# Reading a minibinder's interface with acyl carrier protein

The starting design is a 93-residue minibinder that lays its second and third helices against an acyl carrier protein from Paenibacillaceae. All structures and binding effects described here are computed, and only experiments could confirm them.

Target sequence: MPEQWSKEQIEEKVKQLVHEQLRVEPADIRDDADFVDDYGADSLDLTELVISLEDEFSVRVPESEMKRLNSVGAVVGFLAEQQSK

Starting binder sequence: SKAERRRKIAEGERLLAEYRRLAANPTDDSDEQMYEIARQLADILLYYAGVLDEYDDEDTEDIYDFLEELRQELRDIFRAGREYRERLRRAQQ

Predicted starting complex, target first:
């Protein structure tokens, strides 16, 4: 049985991963901040984040979507869309 | 181009082989070298993620096969990296 996450649960988990993987203080995490430009993420950080999202949410992130997952808002939107399918 | 694509795949395969050799026969410098290799592998993955839309028609099977292998290997590397950082933290006490 697939577990369906509320938007709030998705957002909470995504922010936890951003805090852990990108070492951003929770108070500084904003939906529209760019992981590279605002938080200084490099390729390794972004790749690890994507793989962690796949593991936490049991989804597959297509390579074509990876460059769009550049902010908390983009990630939450992607994950919410995956549950609607 | 197809030639550039093959070169990138060959580079990635060589880096994976080097990573595995260092993991099997660690030295004092292996952890730094393995971290740098992982960074280079992540660069390769994201490079293809950025250009895959440009090659949507022909002869892309080798890219997708390679990317699937790369993602799996990076997943294993990240898991080992967390375990390694944990051991380093404890050994420094």
């Amino acid at each position: 049985m697939p577990e369906q996450w509320s938007k709030e649960q998705i957002e909470e988990k995504v922010k936890q991963l951003v805090h852990e993987q990108l070492r951003v203080e929770p108070a500084d995490i904003r939906d529209d901040a760019d992981f590279v430009d605002d938080y200084g993420a490099d390729s390794l950080d972004l790749t690890e984040l994507v793989i962690s999202l796949e593991d936490e949410f049991s989804v597959r992130v297509p390579e074509s979507e990876m460059k769009r997952l550049n902010s908390v808002g983009a990630v939450v939107g992607f994950l919410a869309e995956q549950q609607s399918k | 181009s197809k030639a550039e694509r093959r070169r990138k795949i060959a580079e990635g395969e060589r880096l994976l082989a080097e990573y595995r050799r260092l993991a099997a026969n660690p030295t004092d410098d292996s952890d730094e070298q393995m971290y740098e290799i992982a960074r280079q592998l992540a660069d390769i993955l994201l490079y293809y993620a950025g250009v895959l839309d440009e090659y949507d028609d022909e002869d892309t099977e080798d890219i997708y096969d390679f990317l699937e292998e790369l993602r799996q290997e990076l997943r294993d590397i990240f898991r080992a990296g967390r375990e390694y950082r944990e051991r380093l933290r404890r050994a420094q006490q």

On binder helix 2, Y35, A42, D43 and L46 cover the target's S43–T47 stretch, while L45, A49 and L52 lie by target E63 and M66. On helix 3, R71 and R75 form salt bridges with acidic target residues, and F78 rests on target L44, T47, E48 and I51. Each mutant is compared with the working design, the best one so far.

## 1. A42→Y

What happens when a small alanine on binder helix 2 becomes tyrosine?

Result: The modelled interaction gets much weaker. A42 fits against target S43, L44 and T47, whereas the mutant cannot be placed reliably on the target. There is probably no room for a ring here.

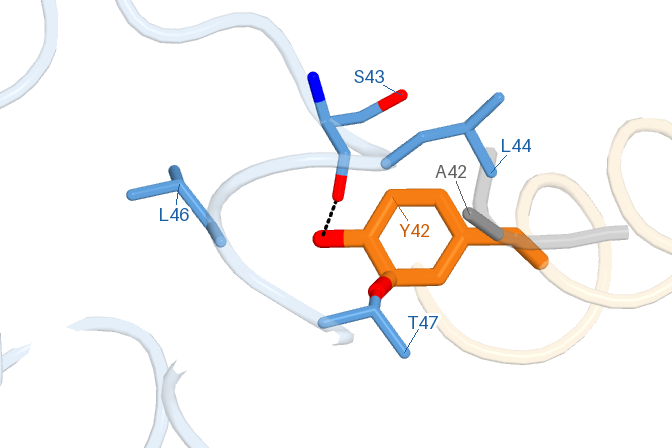
Binder A42→Y beside target S43, L44, L46 and T47, with the old side chain gray, the new one orange and target residues blue. The close-ups each come from a single predicted structure, whose polar contacts are dashed; the discussion ignores those that don't recur across predictions.

## 2. L67→E

How does glutamate fare in place of this helix 3 leucine?

Result: Computed binding goes down. Both side chains touch target E63, but glutamate brings one negative charge close to another, so repulsion is the likely cost. Binder R71 also loses contact with target M66.

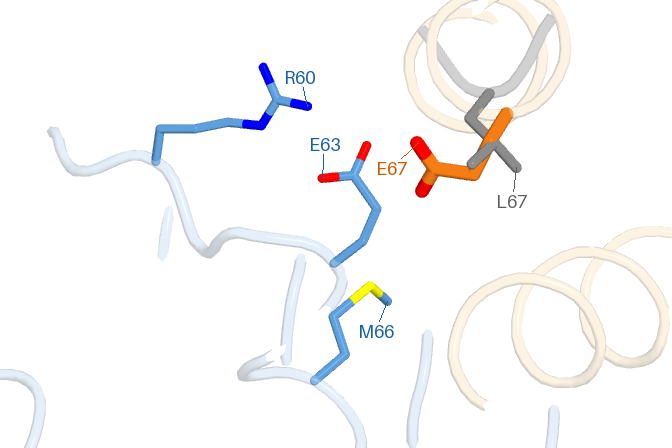
Binder L67→E with target R60, E63 and M66.

## 3. L67→M

What about methionine at the same position?

Result: Predicted binding is about the same, so L67 stays. Methionine still leans on target E63, though binder A42 loses touch with target T47. Tolerance of a second uncharged, hydrophobic residue supports the idea that glutamate's charge is the problem.

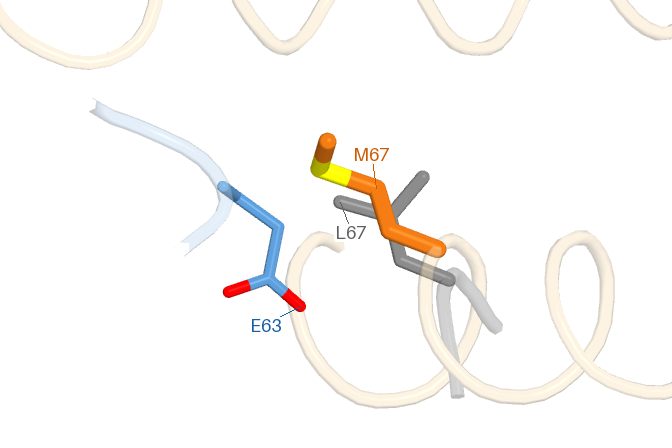
Binder L67→M next to target E63.

## 4. F78→S

What follows from swapping a helix 3 phenylalanine for serine?

Result: The prediction is roughly level, and F78 remains. Of the ring's partners, target L44, T47, E48 and I51, serine keeps only E48. New contacts from binder A38 to target L44 and binder L74 to target T47 may compensate.

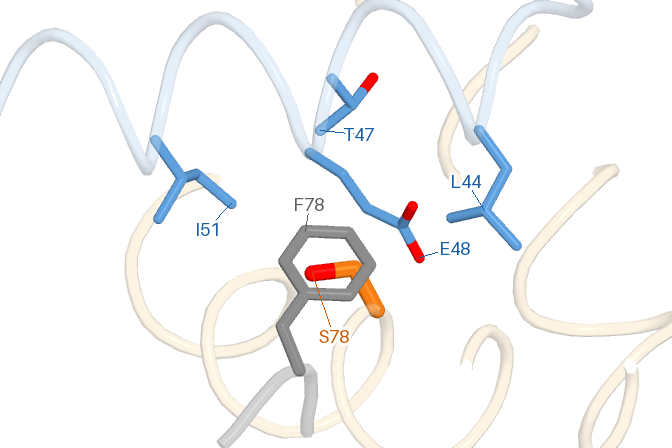
Binder F78→S facing target L44, T47, E48 and I51.

## 5. D53→N

Does it matter if this helix 2 aspartate becomes a neutral amide?

Result: Computed binding hardly moves, and D53 is retained. Either side chain only grazes target S64 and K67, which suggests the charge contributes little in this pose.

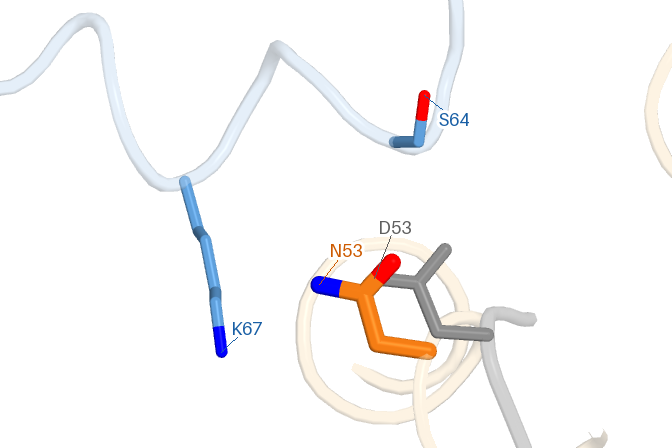
Binder D53→N near target S64 and K67.

## 6. R71→W

How does tryptophan compare with a salt-bridging arginine on helix 3?

Result: The modelled interaction gets stronger, and W71 enters the working design. Arginine pairs with target E54 and E63 but sits near the positive target R60. Tryptophan gives up those bridges, keeps the hydrogen bond to the target's V61 backbone and the packing against E63 and M66, and adds V50 and I51. Covering this hydrophobic patch seems to outweigh the lost bridges and some lost packing by binder A42 and A49.

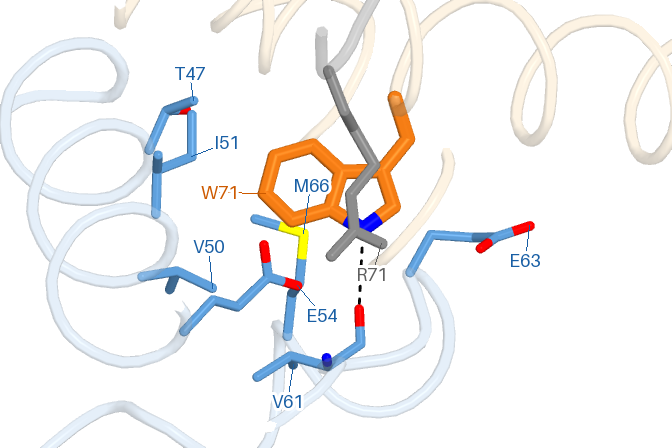
Binder R71→W among target T47, V50, I51, E54, V61, E63 and M66.

## 7. W71→Y

What does a different aromatic residue do there?

Result: Tyrosine comes out behind in the prediction, so W71 stays. It gains a hydrogen bond to target E54 but no longer reaches V50, and binder R79 and R82 lose contacts with target I51 and E48, respectively. The larger ring probably fills the site better.

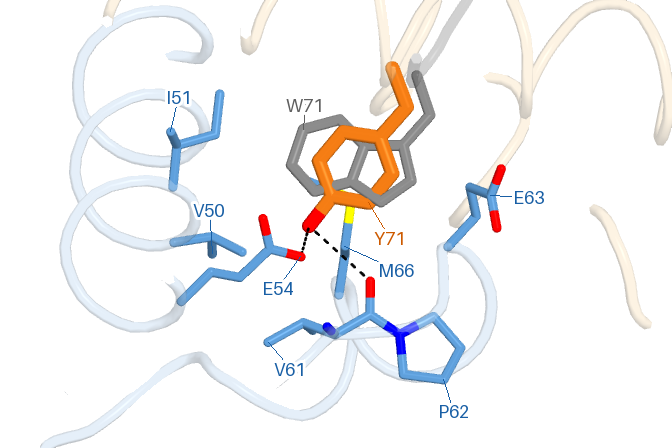
Binder W71→Y with target V50, I51, E54, V61, E63 and M66.

## 8. L45→Y

What if a helix 2 leucine becomes tyrosine?

Result: The change is predicted to improve binding and is carried forward. Leucine touches target M66 alone, while tyrosine spans M66 and E63. Binder A49 gains both partners too, and binder L52 shifts from target S64 to E63. This broader coverage may explain the gain, although binder L46 leaves M66 and W71 loses its backbone hydrogen bond to target V61.

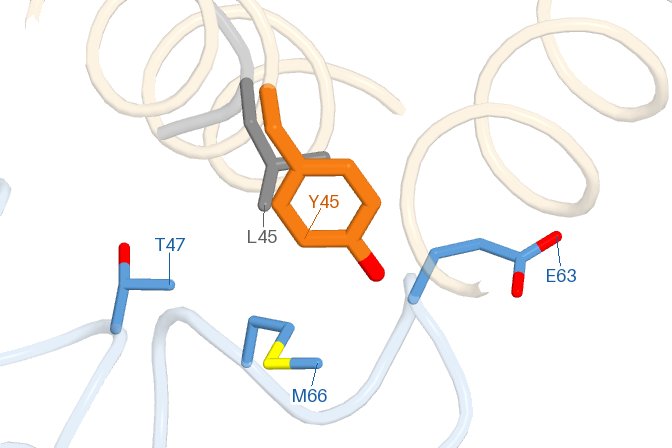
Binder L45→Y beside target T47, E63 and M66.

## 9. D43→Q

What is the effect of glutamine in place of this helix 2 aspartate?

Result: The modelled interaction is essentially unchanged, leaving D43 in place. A hydrogen bond to target S43 gives way to simple packing, so that bond appears replaceable.

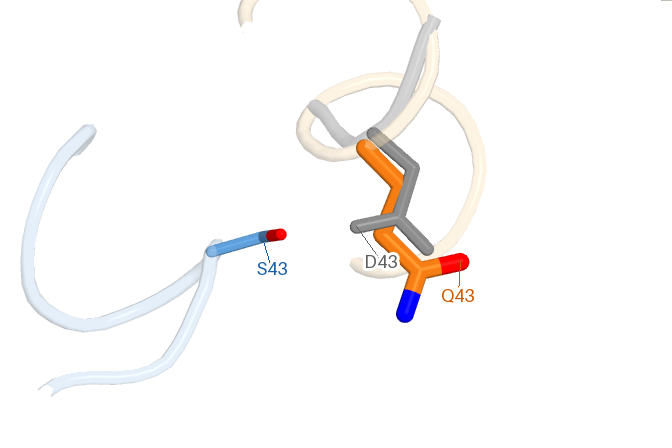
Binder D43→Q next to target S43.

## 10. Y35→T

How does threonine do in place of a tyrosine earlier in helix 2?

Result: Computed binding drops. The ring lies against target L44, which the shorter threonine scarcely reaches. Leaving that leucine less covered is the likely penalty.

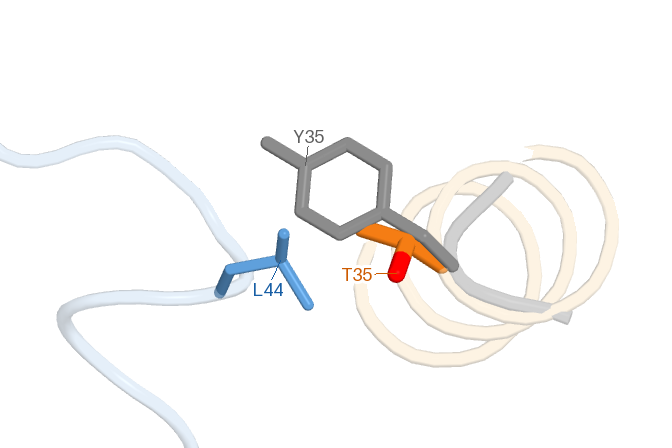
Binder Y35→T facing target L44.

## 11. D53→Y

Back at binder position 53, what does tyrosine do?

Result: It is predicted to impair binding. In the current working design, D53 forms a salt bridge with target K67, and tyrosine substitutes a hydrogen bond and packing. That may be a poor trade, or the bulk may be unwelcome. The asparagine mutant cannot settle this, since it comes from a pose without the bridge.

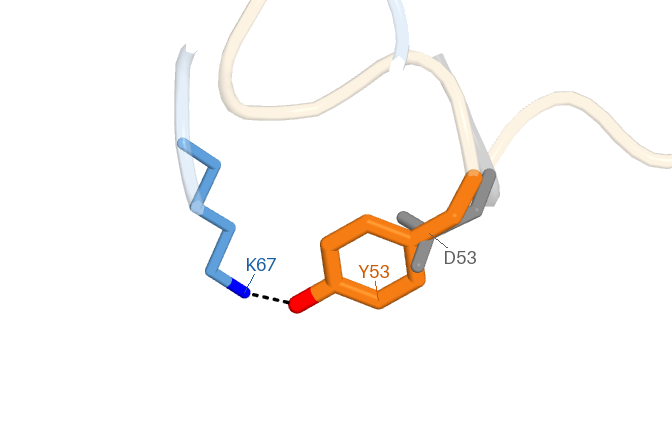
Binder D53→Y beside target K67.

## 12. R75→Y

What happens when another helix 3 arginine turns aromatic?

Result: The mutant falls far behind in the prediction. Tyrosine preserves the contact with target I51, but salt bridges to E54 and D55 are reduced to a hydrogen bond with D55. This acidic pair appears to need a positive partner.

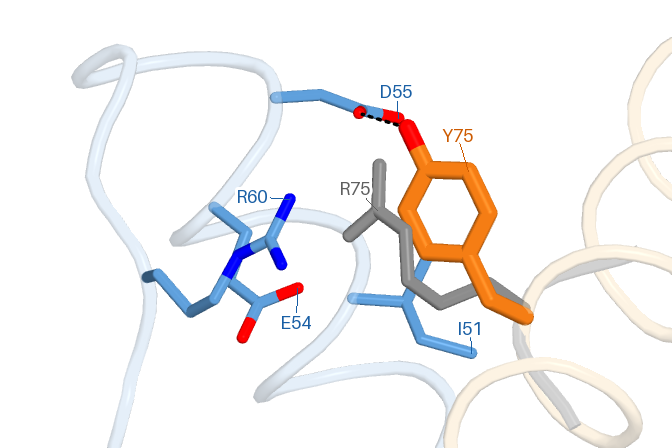
Binder R75→Y with target I51, E54, D55 and R60.

## 13. R39→A

Does trimming a helix 2 arginine to alanine make a difference?

Result: Predicted binding holds about steady, and R39 is kept. Alanine still touches target L44, suggesting that arginine's length and charge add little here.

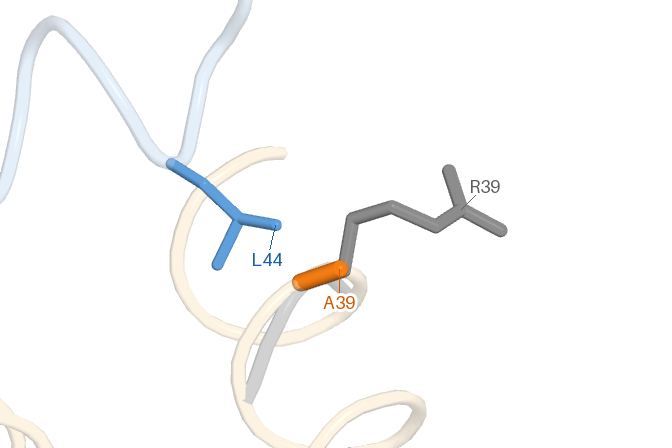
Binder R39→A near target L44.

## 14. R89→A

And the same change near the end of helix 3?

Result: The modelled interaction weakens. R89 forms a salt bridge with target D45, while alanine makes no lasting contact. A new bridge from binder R82 to target D55 apparently does not make up for it.

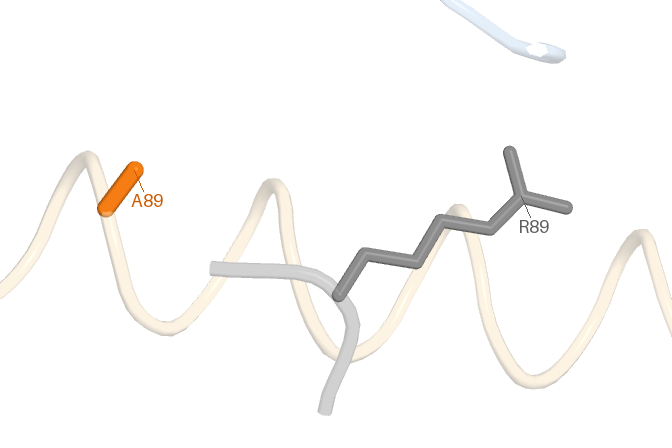
Binder R89→A, with the old binder overlaid on the new pose and no target residue near enough to draw.

## 15. L74→R

How does arginine fare in place of leucine midway along helix 3?

Result: Computed binding goes up, and R74 joins the working design. Leucine only brushes target I51, whereas arginine lies against it and pairs with E54, taking both contacts over from binder R75. Binder R79 also gains a bridge to target E48. A long chain with a positive tip plausibly suits this border between hydrophobic and acidic surface.

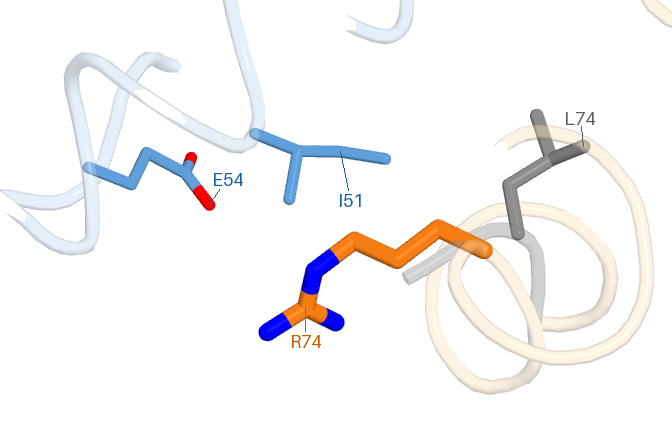
Binder L74→R beside target I51 and E54.

## 16. G50→A

What does adding a methyl group to this helix 2 glycine do?

Result: The prediction is close to a tie, so G50 remains. Alanine turns a glancing contact with target K67 into packing, with no evident benefit.

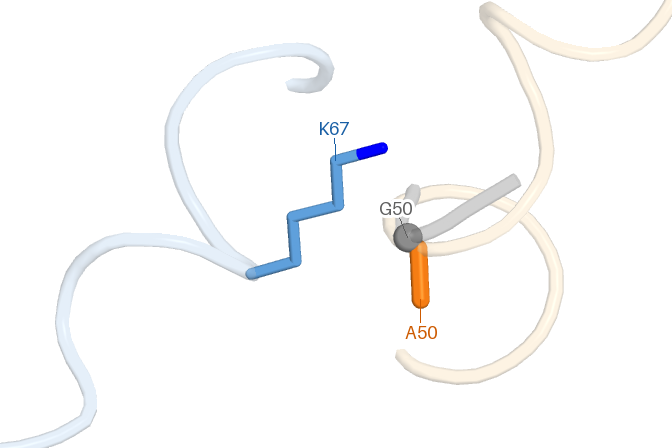
Binder G50→A next to target K67.

## The final design

The best design overall carries L45→Y/R71→W/L74→R. It comes out far ahead of the start in the prediction, with a confidently modelled interface.

Final binder sequence: SKAERRRKIAEGERLLAEYRRLAANPTDDSDEQMYEIARQLADIYLYYAGVLDEYDDEDTEDIYDFLEELWQERRDIFRAGREYRERLRRAQQ

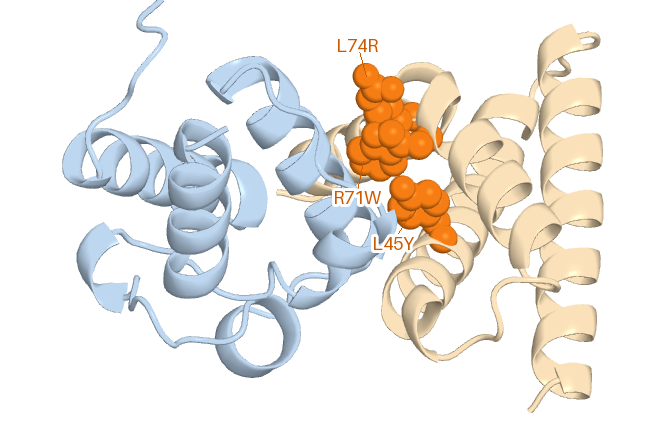
The final complex, with the target pale blue, the binder pale orange and the side chains of L45→Y/R71→W/L74→R as orange spheres.

## What does this target want from a binder?

The predictions favor aromatic side chains over the target's hydrophobic spots: binder W71 on V50, I51 and M66, Y45 across M66 and E63, and Y35 on L44. Binder position 42, close against target S43 and L44, seems to need a small residue.

They also favor arginines facing the target's acids. Binder R74 pairs with E54, R75 with D55, R79 with E48, and R82 and R85 with D45, though the last three arginines are not tested individually. Binder R89 is preferred to alanine, even though it lies by target R23 rather than D45 in the final model.

Binder positions 39, 43, 50 and 78 tolerate the one replacement tried at each. The predictions argue against tyrosine at 42, 53 or 75, a negative charge at 67, and smaller side chains at 35, 71 or 89.